# A nanobody against a TetR family regulator

A lone tryptophan lay in this largely helical site, among alanines, a leucine and many charged side chains. It belonged to our target, a TetR family transcriptional regulator, and the binder was a nanobody. All the structures and binding outcomes I describe came from computation, not from measurement.

The target: MSQEARKLPYGDGRDALLAAVLDVVAEKGLRGATYRSVATRAGVNHALVTHHFGSMEGLLAATMEWSVQRSIEETGLSGIADFDGNFADTLIATVSAEPELQLFQFEMILESRRNPRIREMVERLYANYVSTVEEALARRGLDTRNEASLAIFAALDGLMLQFLTISDPDRIRAAVIQVGRLISALEATNGTAHNPPACDDSLGYDHGRTAQRDDRGP

The starting nanobody: QVQLVESGGGSVQAGGSLRLSCVASGDNLNFKAMGWFRQAPGKEREGVAALITRNGATYYADSVKGRFTVSLDNAKNTVYLQMNSLKPEDTALYYCAASYFRFFKPLAPEKYSYWGQGTQVTVSA

Predicted structure:
Amino acid sequence: MSQEARKLPYGDGRDALLAAVLDVVAEKGLRGATYRSVATRAGVNHALVTHHFGSMEGLLAATMEWSVQRSIEETGLSGIADFDGNFADTLIATVSAEPELQLFQFEMILESRRNPRIREMVERLYANYVSTVEEALARRGLDTRNEASLAIFAALDGLMLQFLTISDPDRIRAAVIQVGRLISALEATNGTAHNPPACDDSLGYDHGRTAQRDDRGP
Amino acid sequence: QVQLVESGGGSVQAGGSLRLSCVASGDNLNFKAMGWFRQAPGKEREGVAALITRNGATYYADSVKGRFTVSLDNAKNTVYLQMNSLKPEDTALYYCAASYFRFFKPLAPEKYSYWGQGTQVTVSA
């Protein structure tokens, strides 16, 4: 029975290879992802890379596709239009749970500058993020252009990059909440403006105190 | 290559306690999520409790929150489920599961690729 430990395990090794790619790339960059390093991390025979994916490039592509789908599902990105503090907490908790996943995506986006096959796949898969935002906004009745949805996604994506690298979690949480306020401002501009806004009225007290009443009737 | 073996099931009266164990063995035990699932006769498998190994975060089904505790002993490659204040509704076959991936919602059975054989828990009224 211990001889069976040499064989491919339940789950055929595919998931182990995907997880190993995330770990190796997060630690060593794309240059560190070789047949040997990934297979060693996964605890499987390196022939499995060719068997399941055809090549290292095939493995990287499959990992990218899987990772984007996971990010959309796990973050609940489709719920951004119903934004409250819960969305910000969910996003941060998801990225904190598996930072290697987001770090891998950043490495692949940069690699797309030099590899046209990777570029085509990354473009298609990142369009899924933007489409998810666009559909979420549409469910709130917001008729946003693709560019607005791209801008919102890019803000979130950039905030997650800062979260993983240089920023305090509380500041990032607050910034994600500000994205929600910008979405609310879009809603207000899109459907309810019928007069220019009253100026920001700082009249909290009487500036010139004469017999004049400050009557601010409607 | 990876094997999960549950133990600790049995019969107990309502209000009693049981502790389940799941021992992992094999070549790569760098799981990032581990959990307990259960399946009662005629019902679908449902998540009970799960743990993210890196930061120790735990997740519980509403029906067991406050009564069950999941924990991990890395030195023994063993995940535990402490079940207190057991009810007849807790009667089920309990499975251990593991993933090389972490999940925000780690109680979804479809997220796990590695499963044990299960251990029966029976709670008498």

Numbering runs sequentially along each chain, without an antibody scheme. Mutations always refer to the binder, and each variant was built on, and compared with, the best design so far.

## CDR3 and its neighbours

We begin with D27H+Y100W+F103N. The binder's D27 grazed target G43, its Y100 packed against A16 and A19, and its F103 lay on R70. The predicted effect was negative. No reliable pose emerged, and the three mutations could not be judged separately.

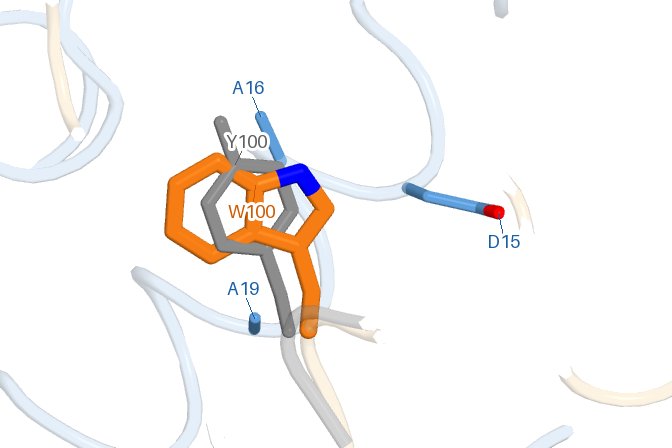
Y100W laid onto the earlier pose near D15, A16 and A19, with the old side chain gray, the new one orange and target residues blue. Each close-up shows one of several predicted models, with close polar atoms joined by dashes; the text counts only contacts that most of the models share.

F101M changed a CDR3 ring nestled among the target's D15, L18, A19, L22, R70, E98 and that tryptophan, W66. This was expected to hurt, and the model found no convincing placement. Methionine is hydrophobic too, but probably could not fill the pocket as a flat, rigid ring did.

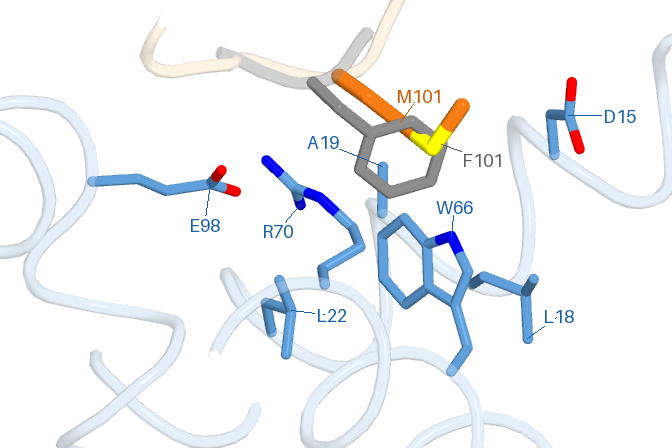
F101M amid target L18, A19, L22, W66 and R70.

Next came R102F+F103Y+F104W. Binder R102 formed a salt bridge with target E100 and hydrogen bonds with R70, A97 and E98. F103 rested on R70, and F104 on T90, A93 and T94. The predicted effect was negative, with the pose uncertain. Three large rings in a row may have crowded the loop.

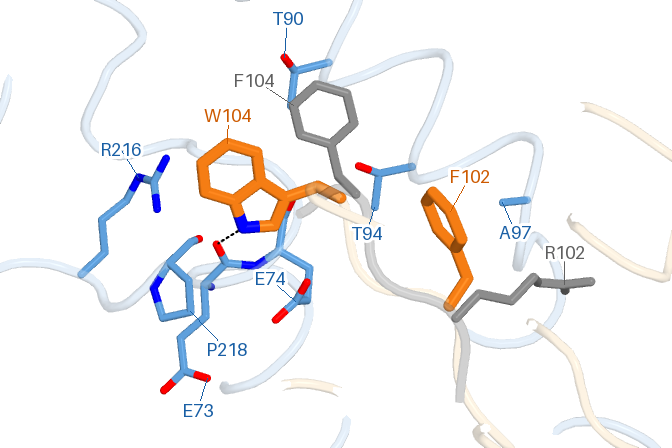
R102F and F104W near target E74, T90, T94 and A97.

In R54W+F101W+F104I, the mutations fell on CDR2's R54, which brushed target P99 and E100, and on the rings at the W66 pocket and the T90 patch. Together they were expected to hurt. Without a dependable pose, I could only suspect that the reshaped side chains fitted poorly.

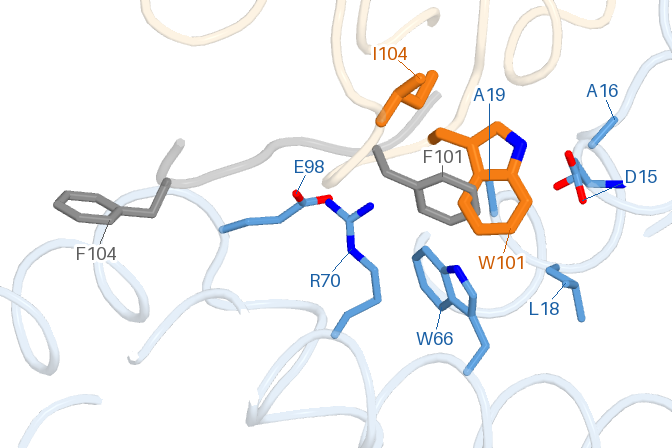
F101W and F104I, with target L18, A19, W66 and R70 drawn.

## The CDR1 edge

D27N turned the aspartate that barely reached target G43 into its neutral amide. The predicted effect was positive, and N27 was carried forward. It hydrogen-bonded to the backbone of G43. Asparagine can donate a hydrogen bond to a backbone carbonyl, which a charged aspartate cannot, and that may explain the gain.

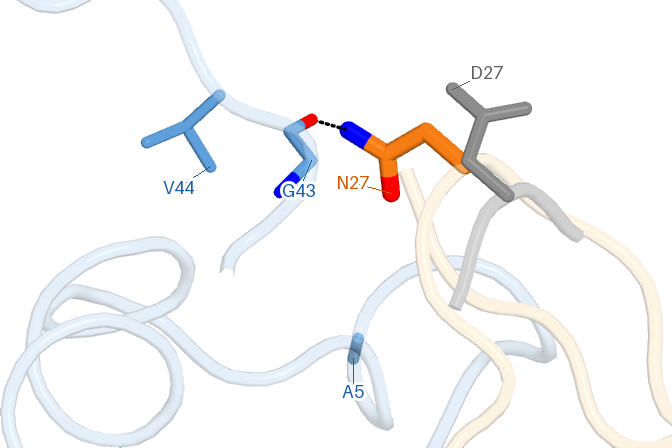
D27N beside target G43 and V44.

## Along CDR3

F101G removed the ring that sat against the target's L18, A19, L22 and W66. This was expected to hurt badly. No trustworthy pose remained, presumably because glycine left the pocket empty.

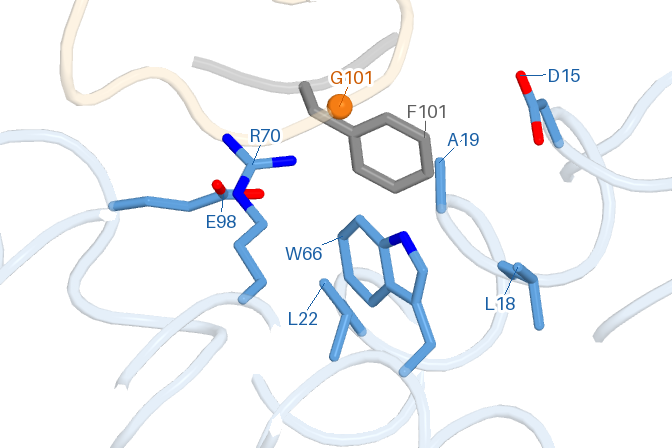
F101G laid onto the earlier pose, among target L18, A19, L22 and W66.

F101M+K105N+Y114F altered the same ring, a lysine that skimmed target E74, and a tyrosine bonded to the backbone of target D12. The predicted effect was strongly negative, and the binder could not be placed reliably. F101M had already been unfavorable alone, and losing the hydroxyl at 114 may have added to the cost.

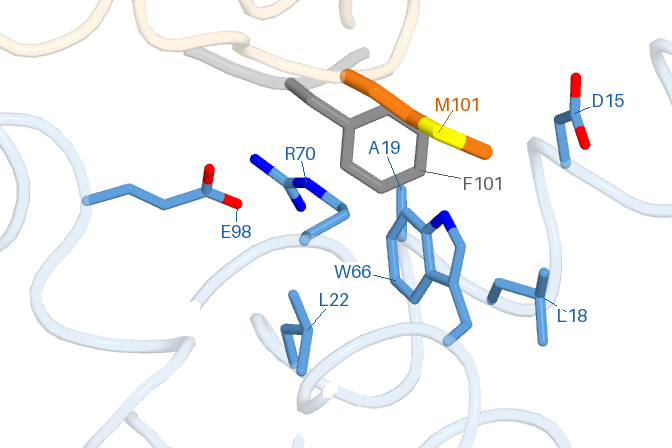
F101M within the pocket of target L18, A19, W66 and R70.

F104Y added a hydroxyl to the ring on the target's T90, A93 and T94, at a position whose backbone now bonded to E74. The predicted effect was neutral, so F104 stayed. Tyrosine kept the packing but lost the backbone bond, while binder R54 gained a salt bridge with target E100. The patch apparently accepted either ring.

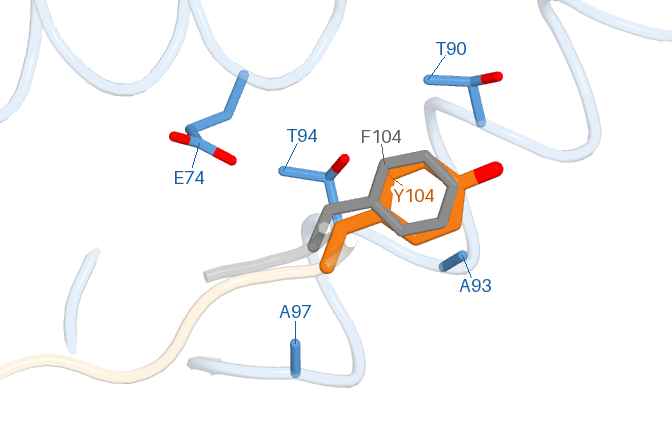
F104Y against target T90, A93 and T94.

K111Y replaced the lysine that formed a salt bridge with target E74. The swap was expected to hurt, and it left the pose in doubt. Tyrosine carries no positive charge, so the lost pairing was the likely cause.

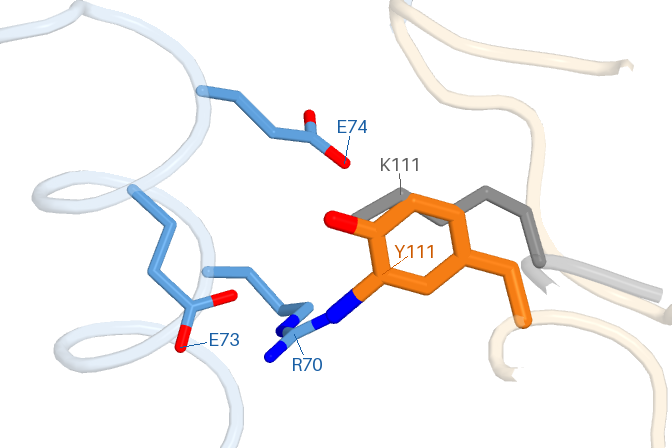
K111Y near target R70, E73 and E74.

What about Y100H, at the tyrosine lying across the target's D15, A16 and A19? Its predicted effect was negative, with no secure pose. Alanines leave a helix surface open for a broad ring, and the smaller, more polar histidine probably covered it less well.

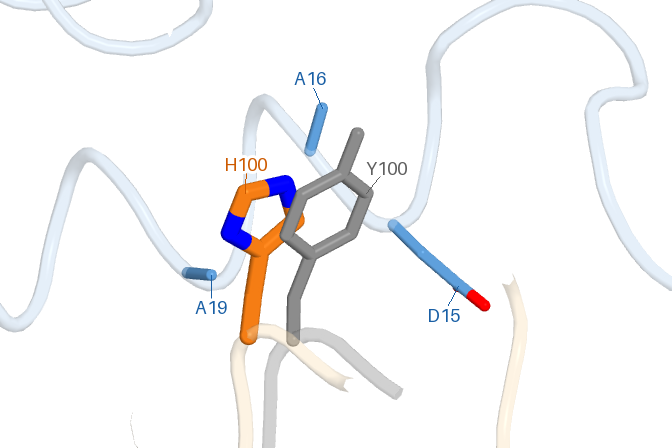
Y100H over target D15, A16 and A19.

F103E+F104I+Y114N took away the rings at target R70, the T90 patch and the D12 backbone. The combination was expected to hurt a great deal, and gave no credible complex. Glutamate might in principle have paired with R70, but losing so much aromatic surface plausibly outweighed any benefit.

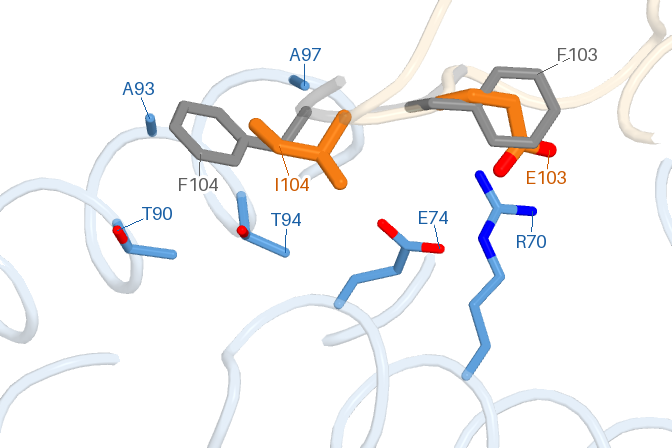
F104I and F103E near target R70, E74, T90 and T94.

## Where the loops met the rim

N27Y+F104Y+Y114W changed the binder's contacts with the G43 backbone, the T90 patch and the D12 backbone. Here the predicted effect was negative and the pose unresolved. Since F104Y alone had been neutral, suspicion fell on the bulkier replacements for the hydrogen-bonding residues at 27 and 114.

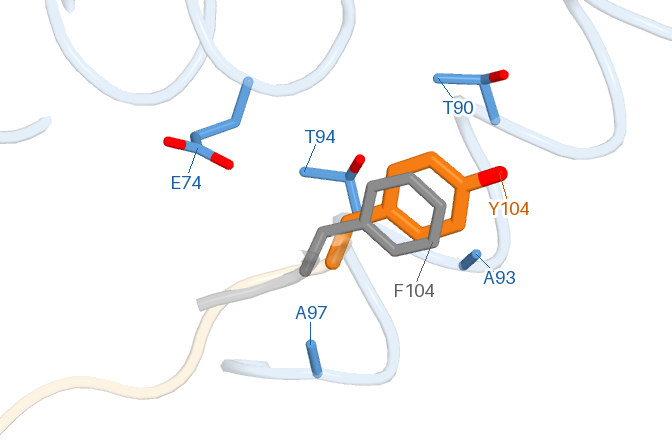
F104Y beside target E74, T90, A93 and T94.

K105R kept the charge on a side chain that only just met target E74. It was expected to make no real difference, and K105 was retained. The arginine made no lasting contact with the target, suggesting that this position contributed little directly.

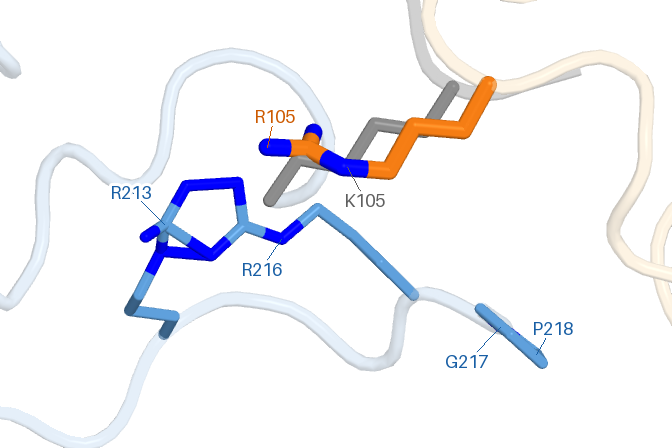
K105R with target R213, R216, G217 and P218.

## The pocket and the backbone contacts

F101P put proline in place of the ring against target L18, A19 and W66. The predicted effect was severely negative, and no firm pose was found. Proline probably fell short of the pocket and may also have distorted the loop.

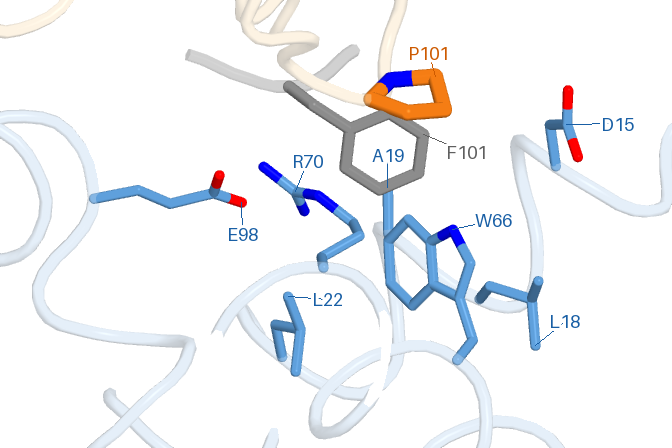
F101P facing target L18, A19, L22 and W66.

N27W+N28L+F103W replaced the CDR1 asparagines bonded to the backbone of target G43 and A42, along with the ring on R70. These mutations were expected to hurt. The placement became unreliable, perhaps because bulky hydrophobic groups could not reproduce the amides' bonds, though no single mutation could be blamed.

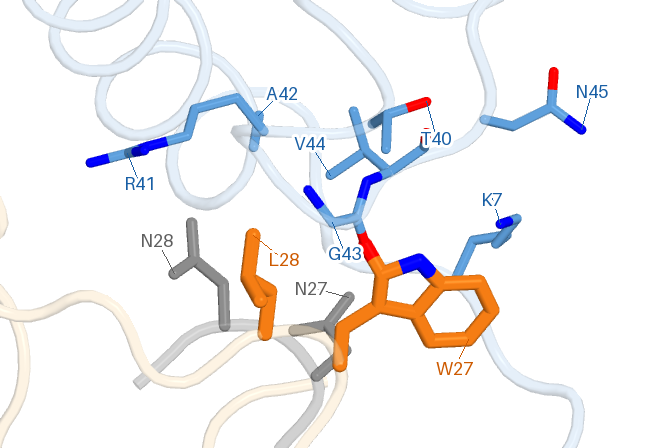
N27W and N28L near target R41, A42 and G43.

## Around the target's E98 and E100

R102G removed a well-connected side chain. The arginine packed against target A97 and E98, bonded to A97's backbone and paired with E100, while its own backbone bonded to R70. The predicted effect was strongly positive, and G102 joined the best design so far.

Glycine kept the bond to R70, and the binder's K32 now packed against E98 and formed salt bridges with both E98 and E100. The arginine had probably been in the lysine's way, and glycine may also have let the loop settle. A residue with many contacts can still be costly to keep.

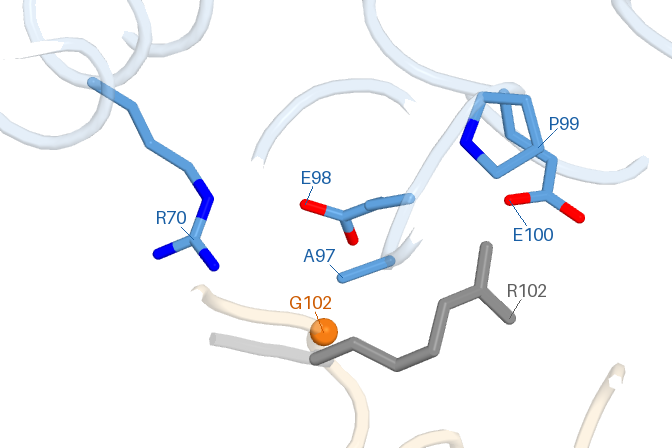
R102G among target R70, A97, E98 and E100.

In N30Y+A33M+I52Y, binder N30 had bonded to the backbone of target R41, A33 had no steady contact, and I52 had packed against A97. The trio was expected to help, and all three were kept.

The pose shifted. Y30 lay against R41, M33 still had no steady contact, and Y52 only brushed A97, P99 and E100. Binder R54 gained a salt bridge with target D23, though it left P99 and approached the like-charged R41. G102 gained a backbone bond to E98, while K32 lost its packing there but kept its salt bridges. The gain may have come from this reseating, and no one mutation could claim it.

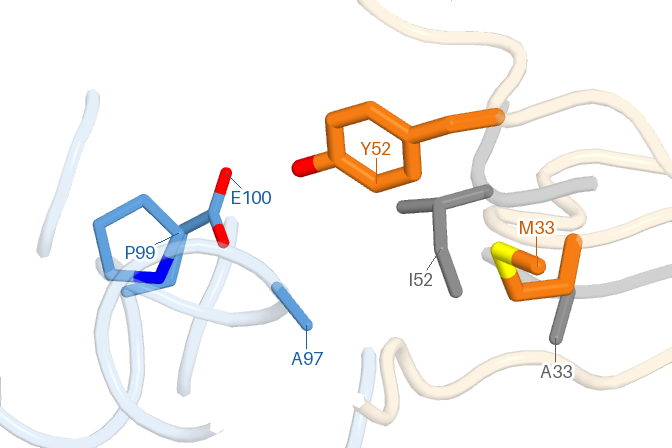
I52Y and A33M near target A97, P99 and E100.

## What the target asked of a binder

The best design overall carried D27N+N30Y+A33M+I52Y+R102G. It was predicted to bind far better than the start, with a confidently modelled interface.

Its sequence: QVQLVESGGGSVQAGGSLRLSCVASGNNLYFKMMGWFRQAPGKEREGVAALYTRNGATYYADSVKGRFTVSLDNAKNTVYLQMNSLKPEDTALYYCAASYFGFFKPLAPEKYSYWGQGTQVTVSA

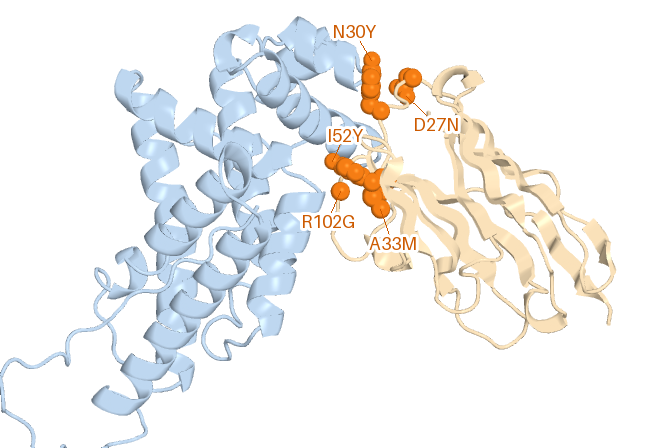
The whole final complex, with the target pale blue, the binder pale orange and side chains that differ from the start as orange spheres.

The predictions favored an aromatic core on the binder: phenylalanine at 101 in the target's L18, A19 and W66 pocket, tyrosine at 100 over A16 and A19, and phenylalanine or tyrosine at 104 on T90, A93 and T94. At 102 they favored glycine, which kept its backbone bonding and seemed to make room for K32.

Around that core, the favored design met target acids with positive side chains: K32 at D23, E98 and E100, R54 at D23 and E100, and K111 at E74. At the rim, its N27, N28 and Y114 bonded to exposed target backbone, although 28 and 114 were only ever changed alongside other positions.

The predictions argued against replacing the ring at 101, putting histidine at 100, or trading the charge at 111 for a ring. More tentatively, they also disfavored bulky side chains in place of the CDR1 amides at 27 and 28.